# Designing a minibinder against a Fido domain protein

How can a small protein cover an oily patch while accommodating the charges around it? Hydrophobic side chains benefit from leaving water, whereas buried charges need partners. This site on a Fido domain-containing protein from Pseudomonadota posed both problems, with helical leucines and phenylalanines lying among arginines and aspartates.

Target sequence: MQVVSGRIDRPNVHFEAPPRTVLEDELDQFAEWFNTSRTDAIVDPLLRAAITHLWFVTLHPLDDGNGRITRLLTDLALAQADKQSVRFYAMSVGIMANRKSYYEILEQTQKGDLDITEWIVWFCKVLNETFADVLNEIELTIQKTNYWRKVDQTKLSSEQTKVLNRLLDGDFPEGINTSQYHKLSKVSKPTATRHLAYLVEIGCLKRTDAGGRSTRYVLNTA

Starting binder, 89 residues: QKKRKTVKLTLNFEYNGKTGPIEATFVYDADDDGSLSLREFVEAMMELYSRLKKFVEENGDDDDDDDEIDEFLDKMLFKAAKALYEQFR

All structures and binding effects described here were predicted by a model and are not experimental findings.

The starting binder touched the target mainly through two helices. Each candidate was made from the running best and compared with it.

## 1. p.Ser35Tyr/p.Tyr85Glu

This candidate outperformed the start in silico and became the running best. Binder Tyr85, in the second helix, had packed against target Leu76 and Gln80. Glutamate instead formed a salt bridge with target Arg38 and a hydrogen bond to Gln80, plausibly suiting this polar edge. Loop position 35 made no lasting contact either way, though its contribution was not isolated.

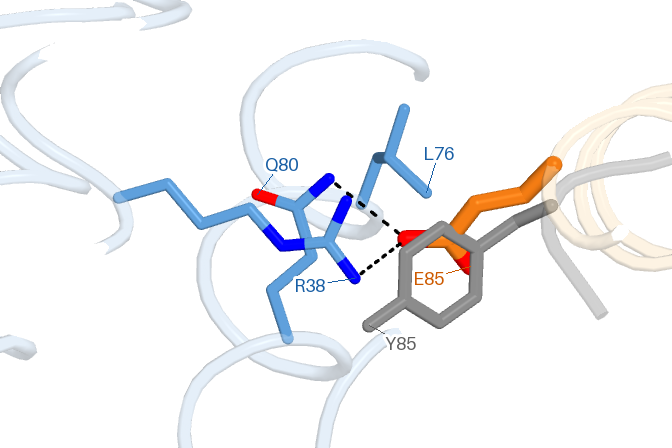
Binder p.Tyr85Glu beside target Arg38, Leu76 and Gln80, with the old side chain gray, the new one orange and target residues blue. Here and below, any dashes link polar atoms that lie close in one sampled model; a bond that most other predictions lack is treated as absent in the text.

## 2. p.Tyr49Arg/p.Glu71Gln/p.Phe78Tyr/p.Glu85Leu

The calculation strongly disfavored these edits and found no reliable binding arrangement. Leucine could not keep binder Glu85's salt bridge, and arginine introduced positive charge where binder Tyr49 had rested against target Arg68. Either could have hurt, as could the hydroxyl added at binder position 78.

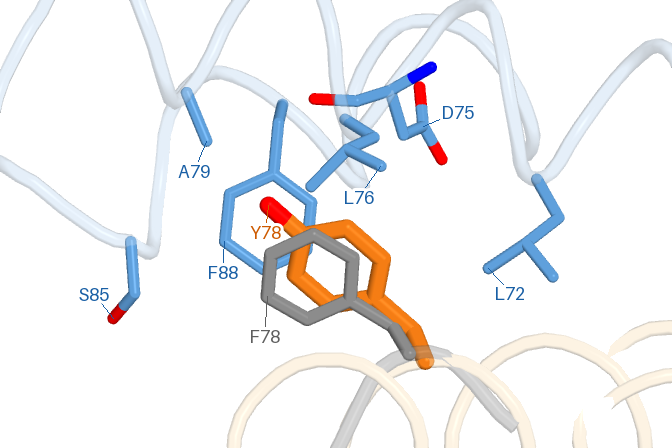
Binder p.Phe78Tyr, overlaid on the earlier pose, near target Leu72, Asp75 and Phe88.

## 3. p.Tyr49Thr/p.Phe88Pro

The calculation rated this pair about level with the running best, which stayed. In the binder's first helix, the shorter Thr49 only grazed target Arg68, while loop Pro88 lost a faint contact with target Asn35. Neither aromatic ring appeared essential.

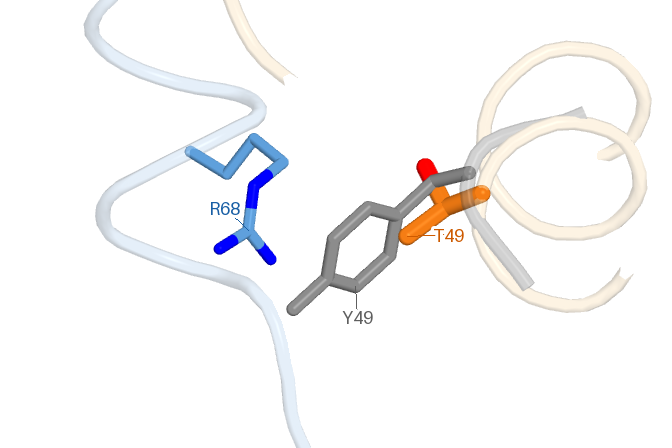
Binder p.Tyr49Thr beside target Arg68.

## 4. p.Met46Gln/p.Asp65Ser

This candidate underperformed in silico. Binder Met46 had packed against target Leu62, Gly65 and Ile69, whereas glutamine hydrogen-bonded to the backbone of target Asp64. That bond probably repaid too little of the lost nonpolar packing. Binder position 65 stayed out of steady contact.

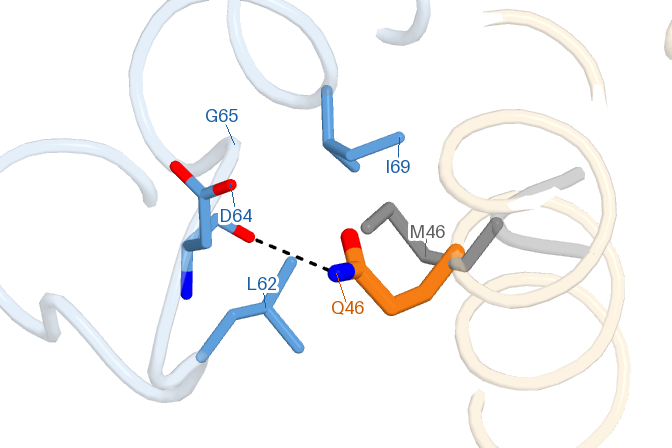
Binder p.Met46Gln near target Leu62, Asp64, Gly65 and Ile69.

## 5. p.Ser50Tyr/p.Asp66Glu

Favored by the calculation, these edits were carried forward. Binder Ser50 had lacked a steady partner, but the longer tyrosine reached target Asp64 with a hydrogen bond, a possible source of the gain. Binder Glu66 made no lasting contact, while binder Asp70 gained packing against target Met96.

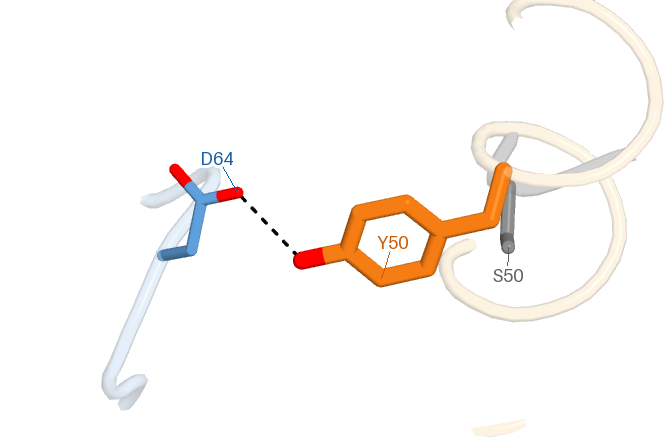
Binder p.Ser50Tyr beside target Asp64.

## 6. p.Leu77Asp/p.Glu85Val

The pair underperformed severely in silico, yielding no trustworthy pose. Binder Leu77 had lain against target Arg68 and Leu72. Aspartate there risked burying a charge against leucine, while valine removed binder Glu85's means of pairing with target Arg38.

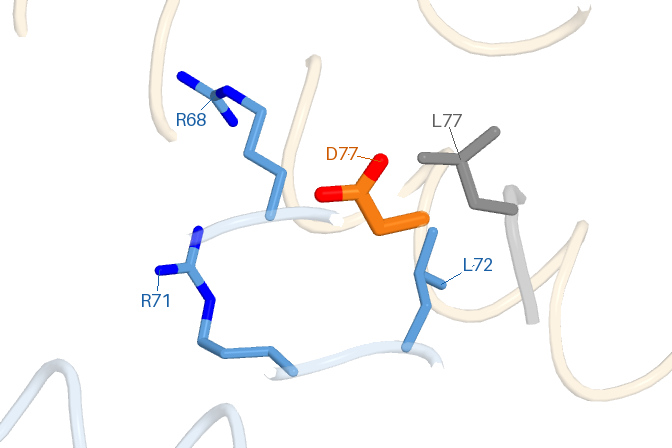
Binder p.Leu77Asp near target Arg68, Arg71 and Leu72.

## 7. p.Arg39Asn/p.Phe78Asp

These edits were heavily disfavored by the calculation, and the binder shifted. Binder Phe78 had covered target Asp75, Ala79, Val86 and Arg87; the small, charged aspartate merely brushed target Leu72. Losing the ring seemed the likelier cause, since binder position 39 made only marginal contacts before and after.

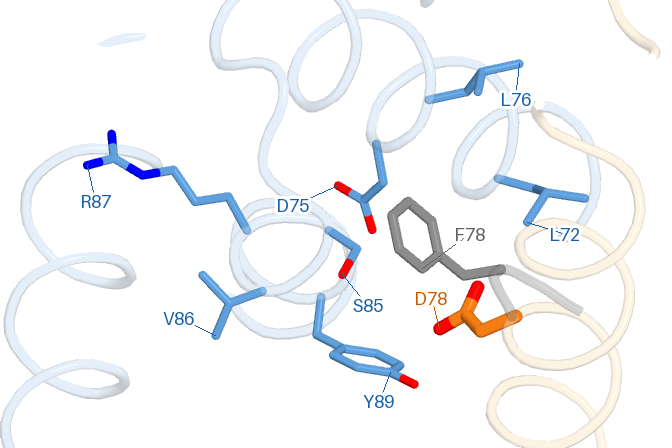
Binder p.Phe78Asp near target Leu72, Asp75, Val86 and Arg87.

## 8. p.Lys82Met/p.Arg89Gln

The calculation showed no clear preference, so neither edit was kept. Binder Met82 packed against target Ala79 and Arg87, where lysine had touched target Ser85. Meanwhile, binder position 89 lost its backbone hydrogen bond to target Asn35, and binder Tyr50 lost its bond to target Asp64. Gains and losses may have cancelled.

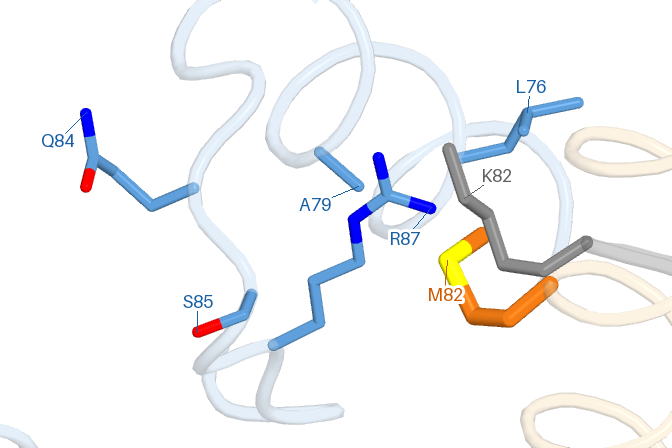
Binder p.Lys82Met near target Ala79, Ser85 and Arg87.

## 9. p.Arg39Ser/p.Asp67Asn/p.Glu71Asp/p.Glu85Thr

This candidate underperformed badly in silico and could not be placed with confidence. Binder Asp67, Glu71 and Glu85 had formed salt bridges with target Arg99, Arg87 and Arg38, respectively. Neutralizing or shortening these acids together probably undermined the charge pairing.

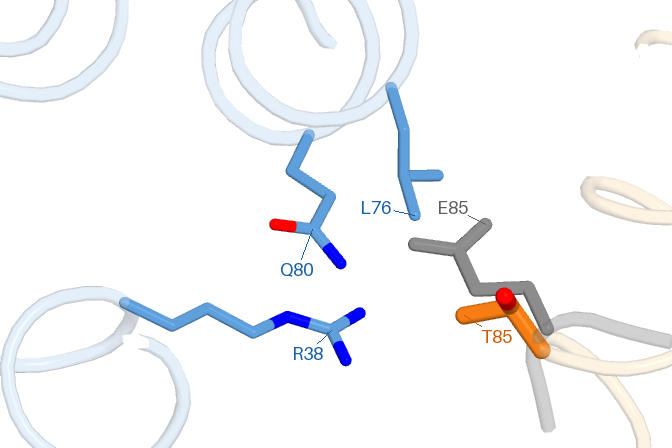
Binder p.Glu85Thr near target Arg38, Leu76 and Gln80.

## 10. p.Leu36Met/p.Phe88Met

The pair outperformed the running best in silico and replaced it. Binder Phe88 had packed against target Phe34 and Leu76, yet neither new loop methionine touched the target steadily. The contacts did not explain the gain.

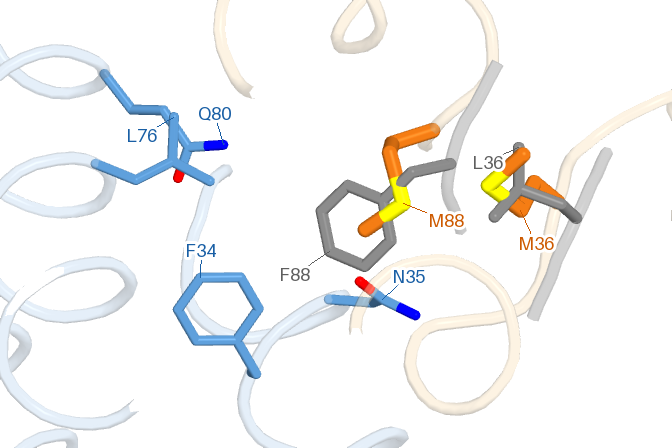
Binder p.Phe88Met/p.Leu36Met with target Phe34, Asn35, Leu76 and Gln80.

## 11. p.Leu38Tyr/p.Met46Leu/p.Ala81Ser/p.Glu85Gln

The calculation disfavored this set by a wide margin, and the pose moved. Binder Tyr38 added target Phe34 to the leucine's contacts with Phe30 and Ala31. However, binder Leu46 lost target Gly65, and binder Ser81 scarcely met target Leu72, where alanine had packed. Binder Gln85, similar to glutamate in shape but neutral, lost the bridge to target Arg38. No single edit could be blamed.

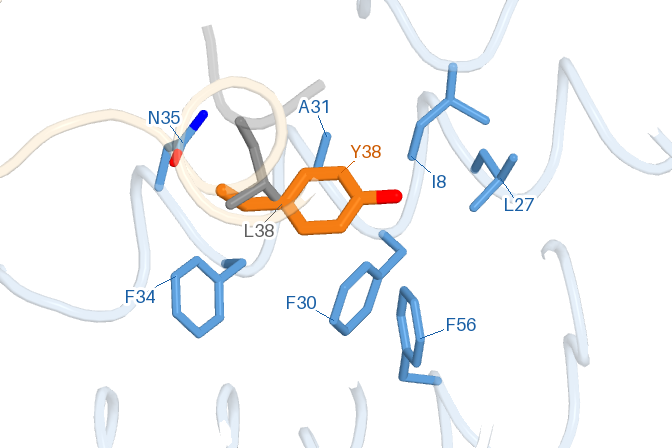
Binder p.Leu38Tyr near target Phe30, Ala31 and Phe34.

## 12. p.Glu71Gln/p.Glu85Arg

In silico, this candidate underperformed markedly. Binder Gln71 exchanged a salt bridge with target Arg87 for a backbone hydrogen bond with target Tyr89. Binder Arg85 lost the links to target Arg38 and Gln80 and only skimmed the surface. Removing acids and adding a base likely clashed with the target's positive charges.

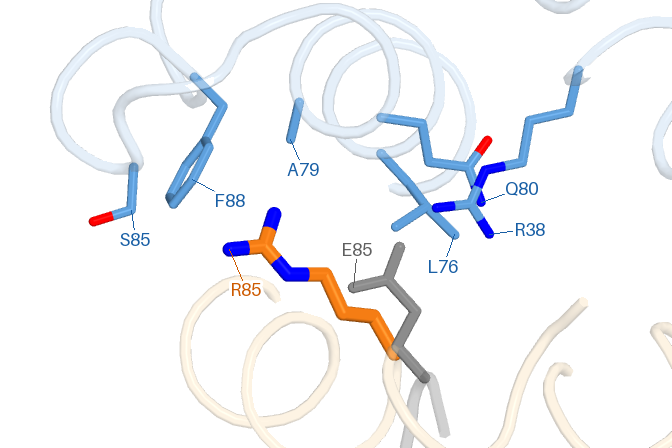
Binder p.Glu85Arg near target Arg38, Leu76 and Gln80.

## 13. p.Leu77Gln/p.Phe78Ser

These edits were sharply disfavored by the calculation, with a displaced pose. Binder Gln77 still lay against target Arg68 and Leu72, but binder Ser78 traded the ring's broad contacts for target Tyr89 alone. Making both neighbors polar probably weakened the interface's hydrophobic center.

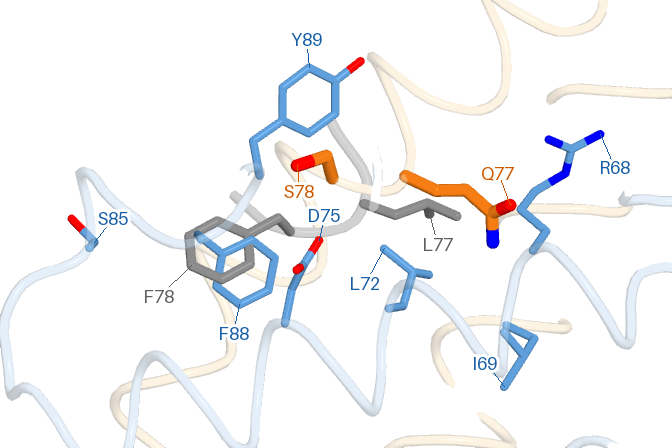
Binder p.Phe78Ser/p.Leu77Gln near target Arg68, Leu72, Asp75 and Tyr89.

## 14. p.Tyr50Asn/p.Asp67Trp/p.Asp74Leu/p.Phe78Val

The combination underperformed drastically in silico, and no dependable pose emerged. Binder Asp74 had bridged target Arg68 and Arg71, and binder Asp67 had paired with target Arg99; hydrophobic replacements could do neither. The binder also lost Tyr50's reach and Phe78's ring, leaving several possible causes.

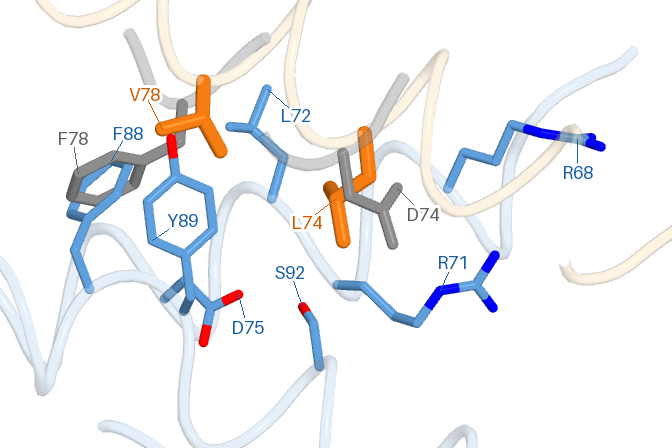
Binder p.Phe78Val/p.Asp74Leu near target Arg68, Arg71, Leu72 and Phe88.

## 15. p.Val27Asp/p.Arg39Asp/p.Met45Ile/p.Lys82Met

The calculation favored this set, which became the running best. Binder Met82 gave up lysine's contacts with target Gln84 and Ser85 to pack against Leu76, Ala79 and Arg87. Binder Ile45 retained target Leu72, and strand position 27 made no steady contact.

Binder Asp39 replaced salt bridges to target Glu24 and Asp28 with a like charge near Asp28, so the gain came despite an apparent repulsion. Met82's packing may have helped, although the same edit had brought no net gain in candidate 8.

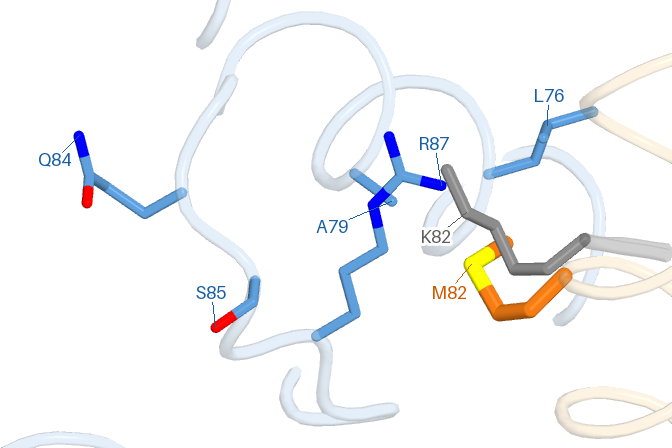
Binder p.Lys82Met near target Leu76, Ala79 and Arg87.

## 16. p.Phe41Leu/p.Arg51Pro/p.Asp64Thr/p.Met82Leu

This candidate was disfavored by the calculation. Binder Phe41 had packed against target Leu73 and Leu76, but leucine hardly reached Leu76. Binder Leu82 likewise only brushed target Ala79 and Arg87, suggesting that reach mattered alongside hydrophobicity. Binder positions 51 and 64 had no steady partners, though proline may have strained the first helix.

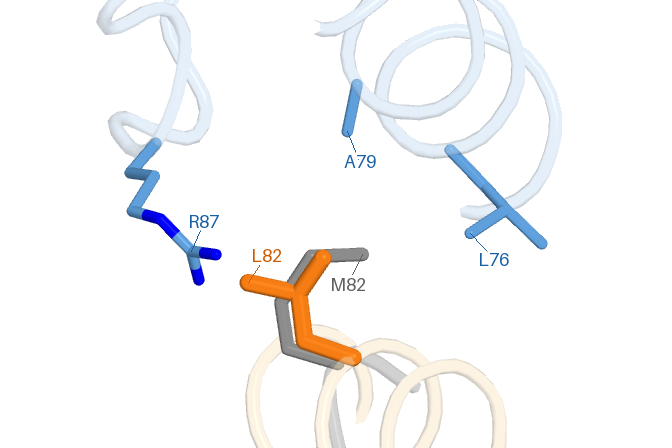
Binder p.Met82Leu near target Leu76, Ala79 and Arg87.

## 17. p.Thr25Glu/p.Asp33His

The pair underperformed in silico. Neither binder position, in a strand and a loop respectively, contacted the target steadily before or after. Elsewhere, binder Leu77 lost target Leu72 and binder Met82 lost target Leu76, hinting at an indirect effect.

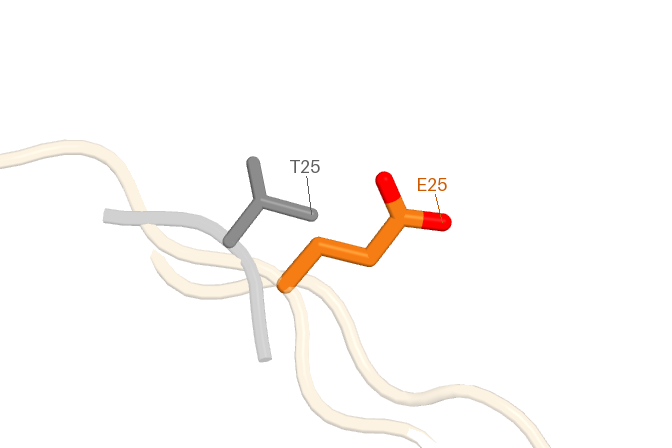
Binder p.Thr25Glu, with no target residue close enough to draw.

## 18. p.Arg4Pro/p.Leu84Ile

The calculation disfavored these edits. Neither position had a lasting target partner in either form, yet binder Leu38, Leu77 and Met82 lost some packing. Proline in a strand or β-branched isoleucine in a helix may have disturbed the binder's fold.

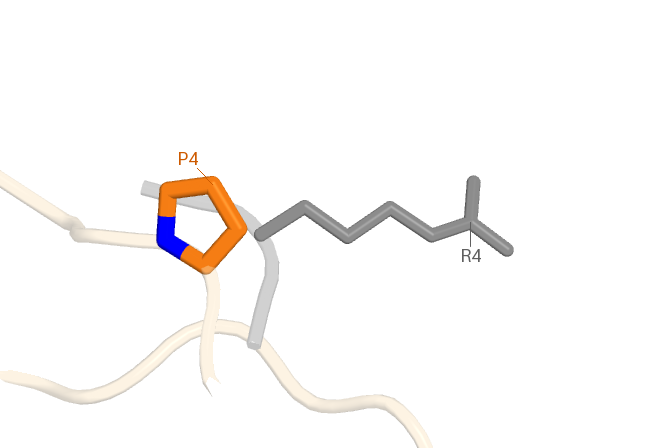
Binder p.Arg4Pro, with no target residue near enough to show.

## What the target wants from a binder

Candidate 15 was the overall best. It combined the edits of candidates 1, 5, 10 and 15, had a confidently predicted interface, and far outperformed the start in silico.

Final binder: QKKRKTVKLTLNFEYNGKTGPIEATFDYDADDDGYMSLDEFVEAIMELYYRLKKFVEENGDDDDDEDEIDEFLDKMLFKAAMALEEQMR

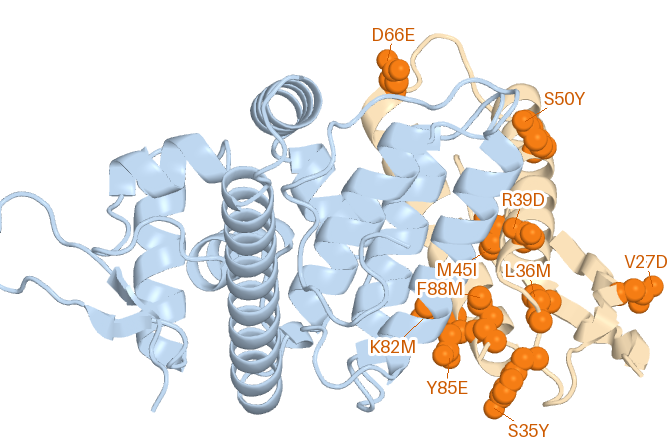
The final complex, with the target pale blue, the binder pale orange and side chains differing from the start as orange spheres.

The predictions favored a hydrophobic center. Binder Ile45, Leu77, Phe78 and Ala81 gathered around target Leu72, while binder Phe41 and Met82 covered target Leu76. Binder Met46 met target Leu62 and Ile69, and binder Leu38 met target Phe30, Ala31 and Phe34.

Around that center, the predictions favored acids facing arginines. Binder Asp67 paired with target Arg99, Asp70 with Arg68 and Arg99, Asp74 with Arg68 and Arg71, and Glu85 with Arg38 and Arg87. Binder Tyr49 and Lys53 provided polar partners for target Asp64.

Every candidate that replaced binder Leu77, Phe78 or Glu85 was strongly disfavored, although each carried other edits too. The predictions therefore argued against making the center polar, shortening its large side chains or removing the surrounding acids, and they counseled caution even with edits away from the interface.